A tryptophan sits in a loop of our target, just after a histidine and a proline, so that three ring-shaped side chains come in a row. The target is a bacterial cupin domain-containing protein, and we are fitting a 91-residue minibinder to it. Every structure and every change in binding that follows comes from computation, not from measurement.

Here is the target: MPSKVYKARYEDLPRQLRYGGAFGESAVVMDGAILKFAWGKPVPVAMTGRAAEAGKPDVHPWDQLMLMLKGKVEVTLGENGDLGTWEVAAGEFIYIPSNVPHIGRTLGDEEAVGVEIFAPVREDYLDMAEHQLAYERGEAPAPSGPRDMPVKAAEAVPAAE

And here is the starting binder: MEENLSLREQLRAIRRFLRRNGPRYLSPRQRRRLRRQYRRLRRLVNSPRGRYSYRYLRRRVQRLIARIRYLVRRYRNRREYYDNGVYRPFR

Predicted structure:
């Protein structure tokens, strides 16, 4: 369980790139949830995979909330899209309960950026949080520190573990 | 799910799976996290009577089983799931 303060600009987080750089992801983890930042470029339909597989939704046993920071995505819900199609633009979110089939894609000509919150922690996403976990182990520095240390707060606070 | 298995029996099955089969299908990091979740859940199940409803505890145990099964399935199908040329953003 992460126990140290961790502050960063999400644009500066190390990303795992997929599909020749068309999709990027990074994560931070806390007790009970993992937050996956995602950068999805618009891609030609031909690059979205084989036609039969492009329409297959994802299903998983985690609750998920997708909050869009930039751009917009289309999210189709249900095994055959029978729960409807939603547009989620910057400043909006959609909550997708566990085991609800869903498929998303970037809309428009701009990169979409969002954060997907999964609860409980998705263990298969922990490698994307290695930057934070390495810091937690003392193997990497923090991305940023506190702005001010009036009265030498380090003297009043035990050494970080 | 088997109606007649107690929550404790299901927890023992989870523990045995993680110990015996876990290294084959799960990374060390995943196993450490899943063992921690197992221990936390075992403590809840062993809590004094009435602190947690049976329905709540049963749901938690079943969800842990479902997550382990999903992770094992992803590992077994990893070629199809990772880097097979299919663009699958926002999963």
């Amino acid at each position: 369980m992460p126990s140290k303060v961790y502050k960063a600009r999400y644009e500066d987080l190390p990303r795992q790139l997929r599909y020749g750089g068309a999709f990027g992801e990074s994560a931070v983890v806390m007790d009970g949830a993992i937050l996956k930042f995602a950068w999805g470029k618009p891609v030609p339909v031909a690059m979205t995979g084989r036609a039969a597989e492009a329409g297959k939704p994802d299903v998983h046993p985690w609750d998920q909330l997708m909050l869009m920071l930039k751009g917009k995505v289309e999210v189709t819900l249900g095994e055959n899209g029978d729960l409807g199609t939603w547009e989620v633009a910057a400043g909006e979110f959609i909550y997708i309960p566990s085991n609800v089939p869903h498929i998303g894609r970037t809309l428009g000509d701009e990169e979409a950026v969002g954060v997907e919150i999964f609860a409980p922690v998705r263990e298969d996403y922990l490698d994307m949080a290695e930057h934070q976990l390495a810091y937690e182990r003392g193997e990497a520095p923090a991305p940023s520190g506190p702005r001010d240390m009036p009265v030498k707060a380090a003297e009043a606070v035990p050494a970080a573990e | 799910m088997e109606e007649n298995l107690s929550l404790r029996e299901q927890l023992r099955a989870i523990r045995r799976f993680l110990r015996r089969n876990g290294p084959r299908y799960l990374s060390p990091r995943q196993r450490r996290r899943l063992r921690r979740q197992y221990r936390r859940l075992r403590r809840l199940v062993n809590s004094p009577r009435g602190r947690y409803s049976y329905r709540y505890l049963r749901r938690r145990v079943q969800r842990l089983i479902a997550r382990i099964r999903y992770l094992v399935r992803r590992y077994r199908n990893r070629r199809e799931y990772y880097d097979n040329g299919v663009y699958r953003p926002f999963r």

That tryptophan is the target's W62, and the binder's third helix lies across its loop. The binder's second helix meets the target's helical stretch around E123 and L126, while its tail reaches into a pocket among the target's strands. Substitutions are always in the binder, and each variant is built on the best design so far and compared with it.

We begin with R33L and L71K, and binding is expected to decrease. On the second helix, leucine keeps the arginine's contacts with the target's E123 and L126 and adds V121. On the third, L71 rests against the target's W62, E123 and D124, whereas lysine leaves W62 and only grazes the two acids. Losing that nonpolar contact is the likelier cost, and we keep the starting design.

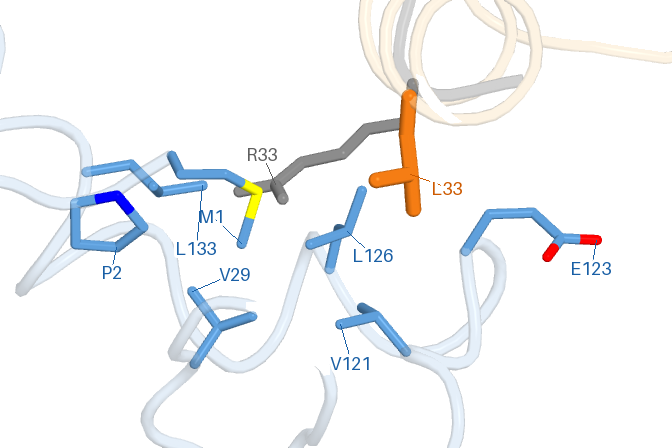
R33L near the target's V121, E123 and L126, with the old side chain gray, the new one orange and the target's residues blue. The close-ups each come from a single predicted structure, whose polar contacts are dashed; the discussion ignores those that don't recur across predictions.

Next come Y70H and R91A, which are predicted to be very harmful to binding. The complex cannot be modelled reliably, so we can reason only from the old contacts. The binder's Y70 covers the target's H60, P61 and W62 and hydrogen-bonds to R122, a span that histidine may be too short for. The binder's R91 bonds through backbone atoms, so its part is harder to read.

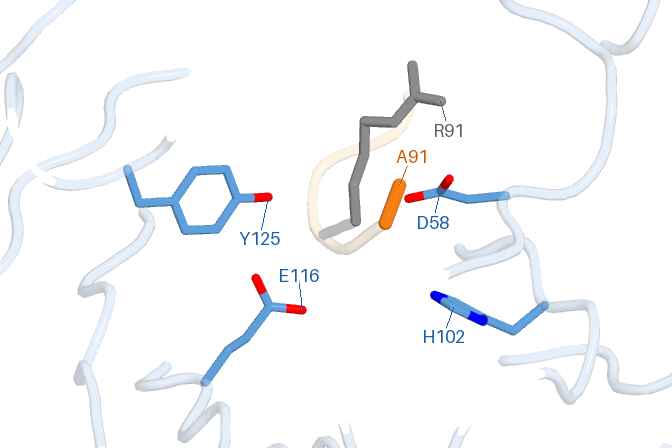
R91A beside the target's D58, H102, E116 and Y125.

With R29F and Q30Y present, the binder's predicted hold loosens sharply, and no trustworthy placement emerges. The binder's R29 lies along the target's L126 and L133 and forms salt bridges with D127 and E130, while its Q30 meets E123. Two aromatic rings side by side may be too bulky here.

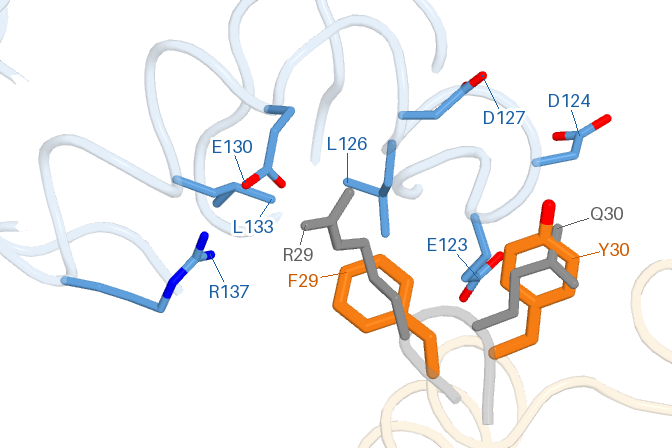
R29F and Q30Y facing the target's E123, L126, D127, E130 and L133.

The variant with R29H, Q30N, R63L and R67S also has a far looser computed hold, and its position is uncertain. Beyond changing the same pair, it removes the binder's R63, which pairs with the target's D63, and shortens R67, which lies over the target's P61, W62 and P120. Both helices are disturbed, so we cannot single out a cause.

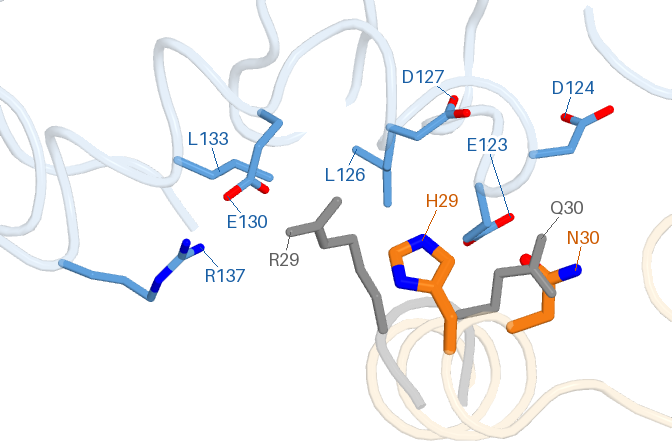
R29H and Q30N with the target's E123, L126, D127 and E130.

Now take D83W and F90Q: in silico, affinity declines steeply. We have no dependable structure, but the original contacts are suggestive. The binder's D83 only skims the target's R18, whereas its F90 sits in the pocket among the target's F23, A38, M66 and V73. A polar amide is plausibly a poor replacement for a ring in such greasy surroundings.

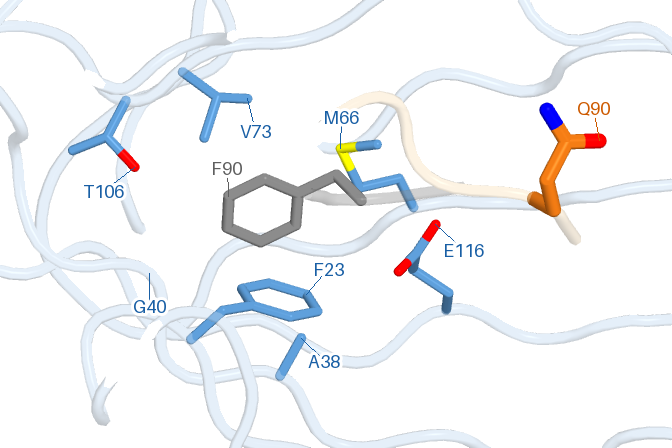
F90Q, laid onto the earlier design's pose, among the target's F23, A38, M66 and V73.

If R33W, L34Y, Y82R and P89K are made, binding is likely to be much poorer. Larger rings replace binder residues touching the target's E123, an arginine replaces the tyrosine against the target's R18, and the proline on the target's F23 becomes a flexible lysine. Crowding, repulsion or a floppier tail could each contribute, but the modelled arrangement is too doubtful to say.

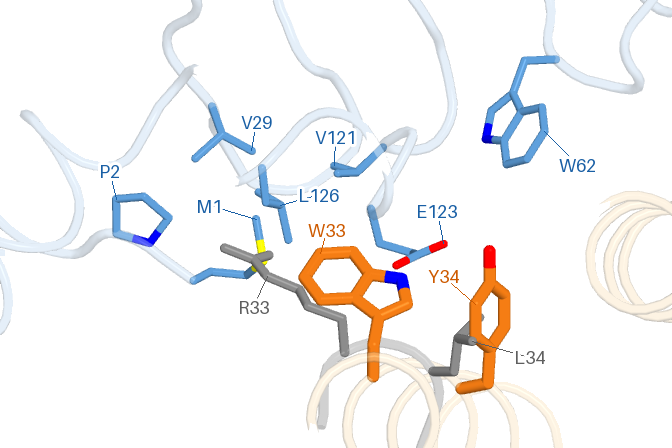
R33W and L34Y near the target's V121, E123 and L126.

Once R29P and R67Q are introduced, binding is expected to fall below that of the starting design, still our best so far. Proline gives up the salt bridges, hardly reaches the target's L126 and may strain the helix. Glutamine stays on the target's P61 and W62, adding a hydrogen bond to the P61 backbone, but it loses P120 and brings no positive charge to this acidic neighbourhood.

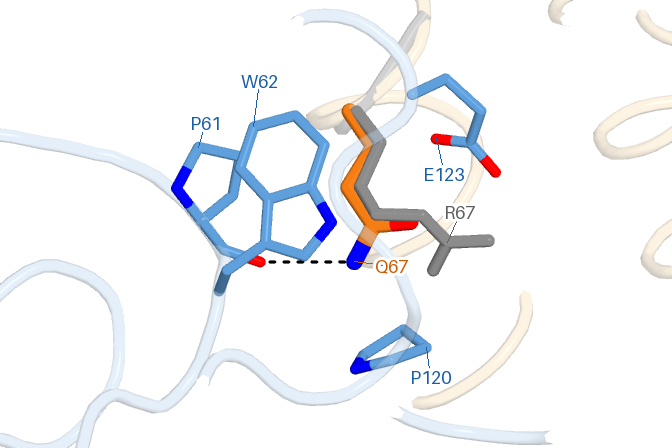
R67Q beside the target's P61, W62, P120 and E123.

The pair R67K and F90W is predicted to benefit binding. Lysine keeps the target's P61 and W62 and forms a salt bridge with E123. In the pocket, tryptophan retains the target's F23, A38, M66 and V73, extends to M68 and V113, and hydrogen-bonds to T106. A larger ring with a hydrogen-bond donor seems to suit this cavity, though the two substitutions share the credit. This becomes the best design so far.

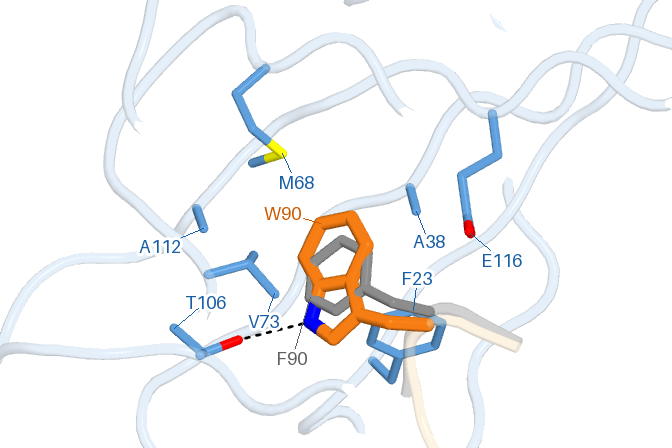
F90W among the target's F23, A38, M68, V73 and T106.

Add K67Q and L71K to it, and the predicted hold slackens greatly, leaving no credible model of the complex. Glutamine cannot keep the salt bridge with the target's E123, and lysine replaces a leucine resting on the target's D124. Each of these replacements has already appeared in a weaker variant, which casts suspicion on both.

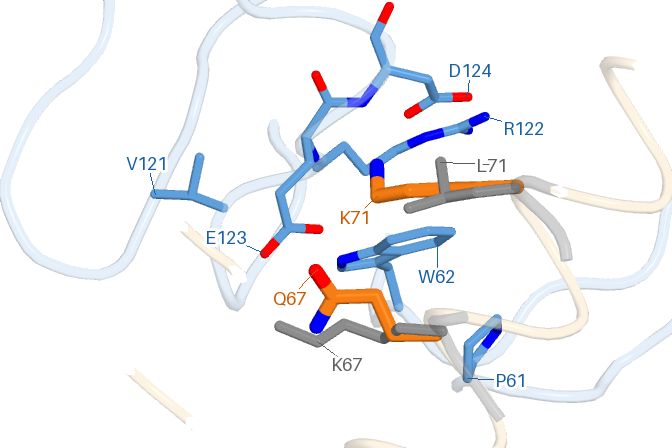
K67Q and L71K, laid onto the earlier design's pose, near the target's P61, W62, E123 and D124.

Judged against the best design so far, the variant with R29D, L34A, R74Q and V86T has a much looser predicted hold. Its placement is unresolved, but aspartate would put a negative charge near the target's D127 and E130, a likely source of repulsion. The binder also trims its L34, which touches the target's E123, and gives up the salt bridge from its R74 to the target's D124.

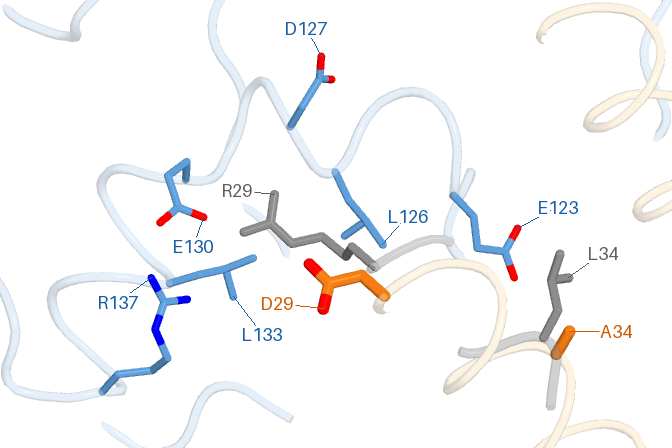
R29D and L34A facing the target's E123, L126, D127 and E130.

With R74Y and R91N, computed affinity declines. Tyrosine touches the target's D124 without the salt bridge. At the binder's tip, asparagine keeps the backbone hydrogen bonds to the target's H60 and R122 and adds a bond to Y125. Two positive charges are gone and the binder's K67 slips off the target's P61, but the contacts offer no clear cause.

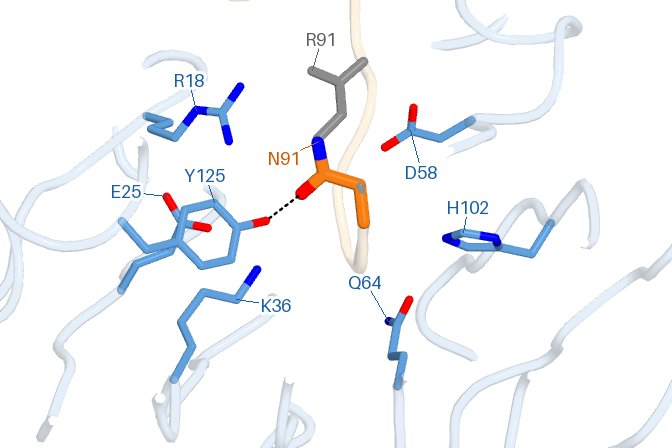
R91N near the target's D58, H102 and Y125.

If we make R29L and R33Y, binding is likely to be better. Leucine keeps the target's L126 and L133, dropping both the salt bridges and the proximity to the like-charged R137. Tyrosine holds on to the target's V121 and L126 and exchanges E123 for M1. This patch appears to reward nonpolar contact, with the old salt bridges dispensable. We carry both substitutions forward.

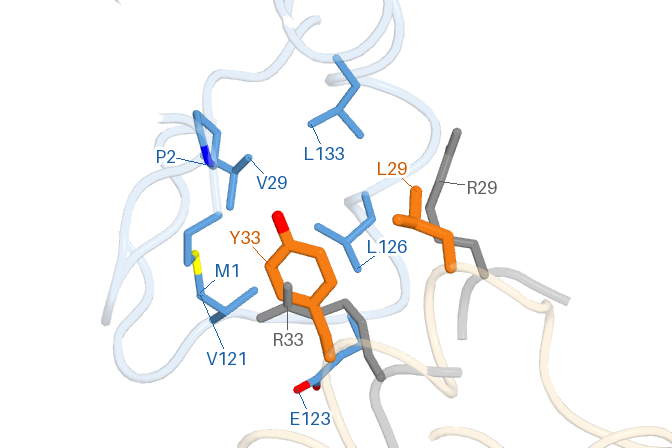
R33Y and R29L against the target's M1, V121, L126 and L133.

Turning to Y87P and R88N in the tail, we expect binding to stay about level. Proline loses the tyrosine's contacts with the target's Y19 and V43. Asparagine trades hydrogen bonds with the target's Y19 and K56 for one to the backbone of G104. This part of the tail seems adaptable, and the best design so far is unchanged.

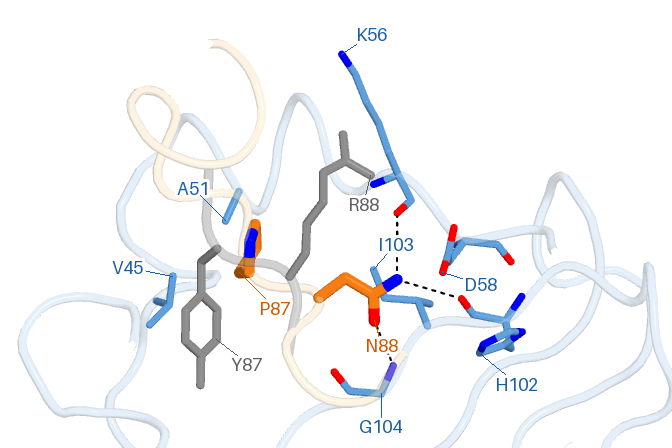
Y87P and R88N near the target's K56, D58 and G104.

Combining R63N with Y87P is predicted to be largely inconsequential too. On the third helix, asparagine keeps the hydrogen bond to the target's P61 backbone but loses D63 and P120. This time proline does touch the target's Y19 and V43. Neither that salt bridge with D63 nor the tyrosine ring looks essential, but there is no gain to keep.

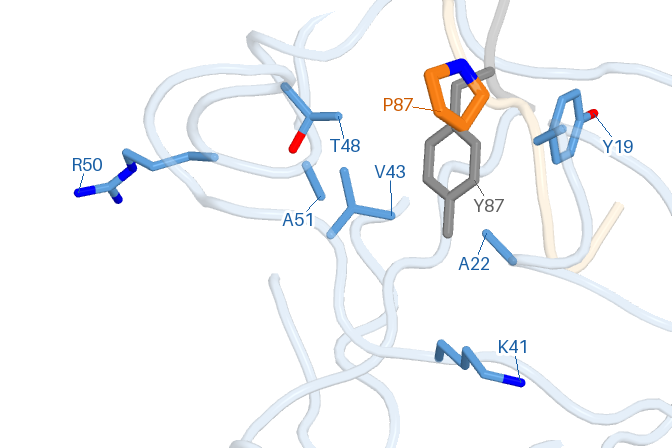
Y87P beside the target's Y19, A22 and V43.

With R74L and W90F in place, the binder's modelled grip roughly holds. Leucine touches the target's D124 without a salt bridge and removes a positive charge near the target's R122. Phenylalanine still occupies the pocket, though it loses the target's M68 and the bond to T106. Either ring may serve, or the two substitutions may offset each other. We stay with arginine and tryptophan.

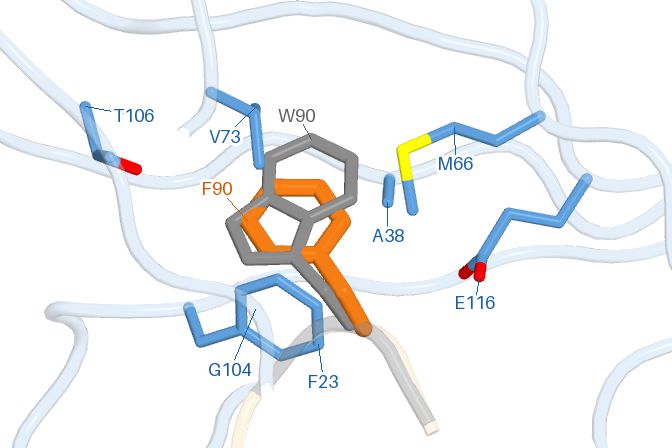
W90F among the target's F23, A38, M66, V73 and T106.

The variant with A66S, K67R, Y70T and N84R has a looser predicted hold. Serine stays on the target's P61, R67 preserves the lysine's contacts, including the salt bridge with the target's E123, and R84 finds no lasting partner. Threonine, however, loses the tyrosine's contact with the target's H60 and its hydrogen bonds to D58 and R122. That makes Y70T the leading suspect.

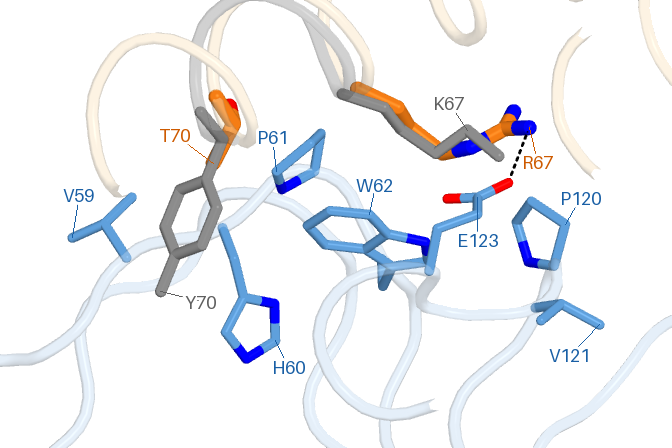
K67R and Y70T over the target's H60, P61, W62 and E123.

For L34D, R63M, R74Y and G85Y together, affinity in silico goes down. Aspartate sets a negative charge against the target's E123, a plausible penalty. Methionine touches the target's P61 and P120 but lacks the arginine's polar bonds. Y74 abandons the target's D124, and Y85, like the glycine before it, merely brushes the target's R50.

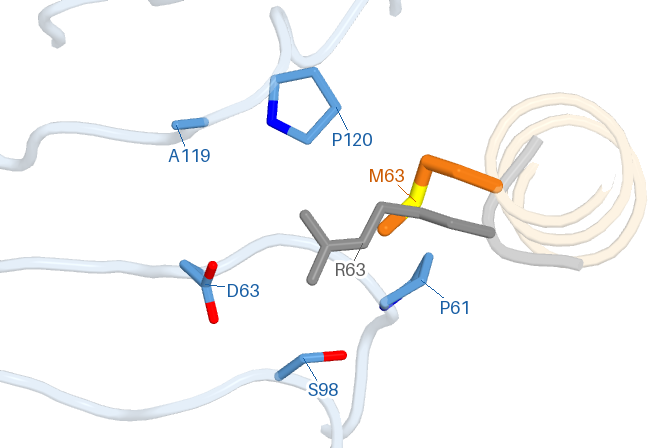
R63M near the target's P61, D63 and P120.

If L29I, R74E, G85N and Y87F are made, binding is likely to improve. Isoleucine keeps the target's L126 but not L133, and N85 stays at the fringe of the target's R50. Phenylalanine adds the target's A22 to Y19 and V43, a modest nonpolar gain. Glutamate ends the like-charge approach to the target's R122, yet loses the D124 salt bridge and sits near the acidic D58. These mixed contacts do not fully explain the improvement, and all four substitutions are kept.

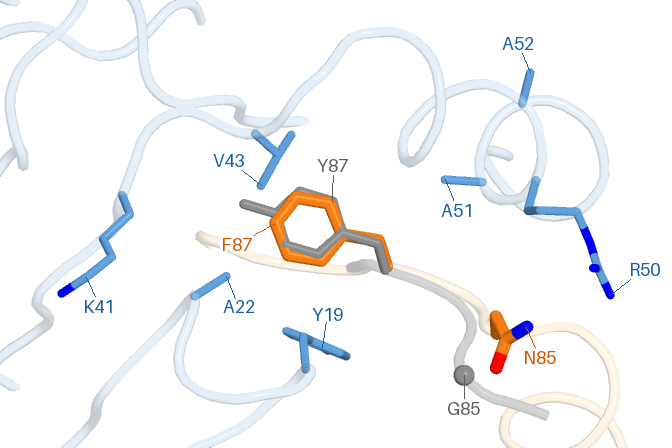
Y87F and G85N near the target's Y19, A22, V43 and R50.

That gives us the best design overall, with a confidently modelled interface and predicted binding far better than at the start. Relative to the starting binder, it carries R29I, R33Y, R67K, R74E, G85N, Y87F and F90W.

Its sequence is: MEENLSLREQLRAIRRFLRRNGPRYLSPIQRRYLRRQYRRLRRLVNSPRGRYSYRYLRRRVQRLIAKIRYLVREYRNRREYYDNNVFRPWR

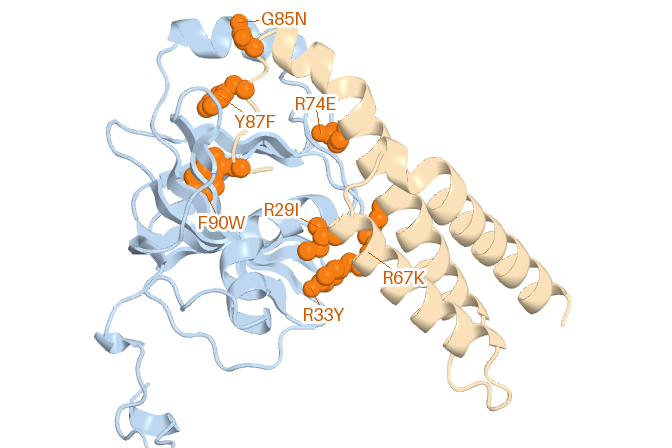
The whole final complex, with the target pale blue, the binder pale orange and the side chains that differ from the start as orange spheres.

So what does this target want? Substitutions always came in groups, so the lessons for single positions are inferences. The predictions favor an aromatic ring, tryptophan or phenylalanine, at binder position 90, filling the pocket lined by the target's F23, M66 and V73. Across the target's W62 loop, they favor a long positive side chain at binder position 67 within reach of the target's E123, tyrosine at 70 and leucine at 71. On the binder's second helix, they favor leucine or isoleucine at 29 and tyrosine at 33, covering the nonpolar patch around the target's L126. Binder positions 63, 87 and 88 look more forgiving, and 74 need not be positive, although both variants with tyrosine there fared worse.

The predictions argue against a polar side chain at binder position 90, a smaller one at 70, a neutral one at 67 and lysine at 71. They also discourage proline or a bulky ring at 29, and aspartate at 29 or 34, where the binder faces the target's own acidic residues.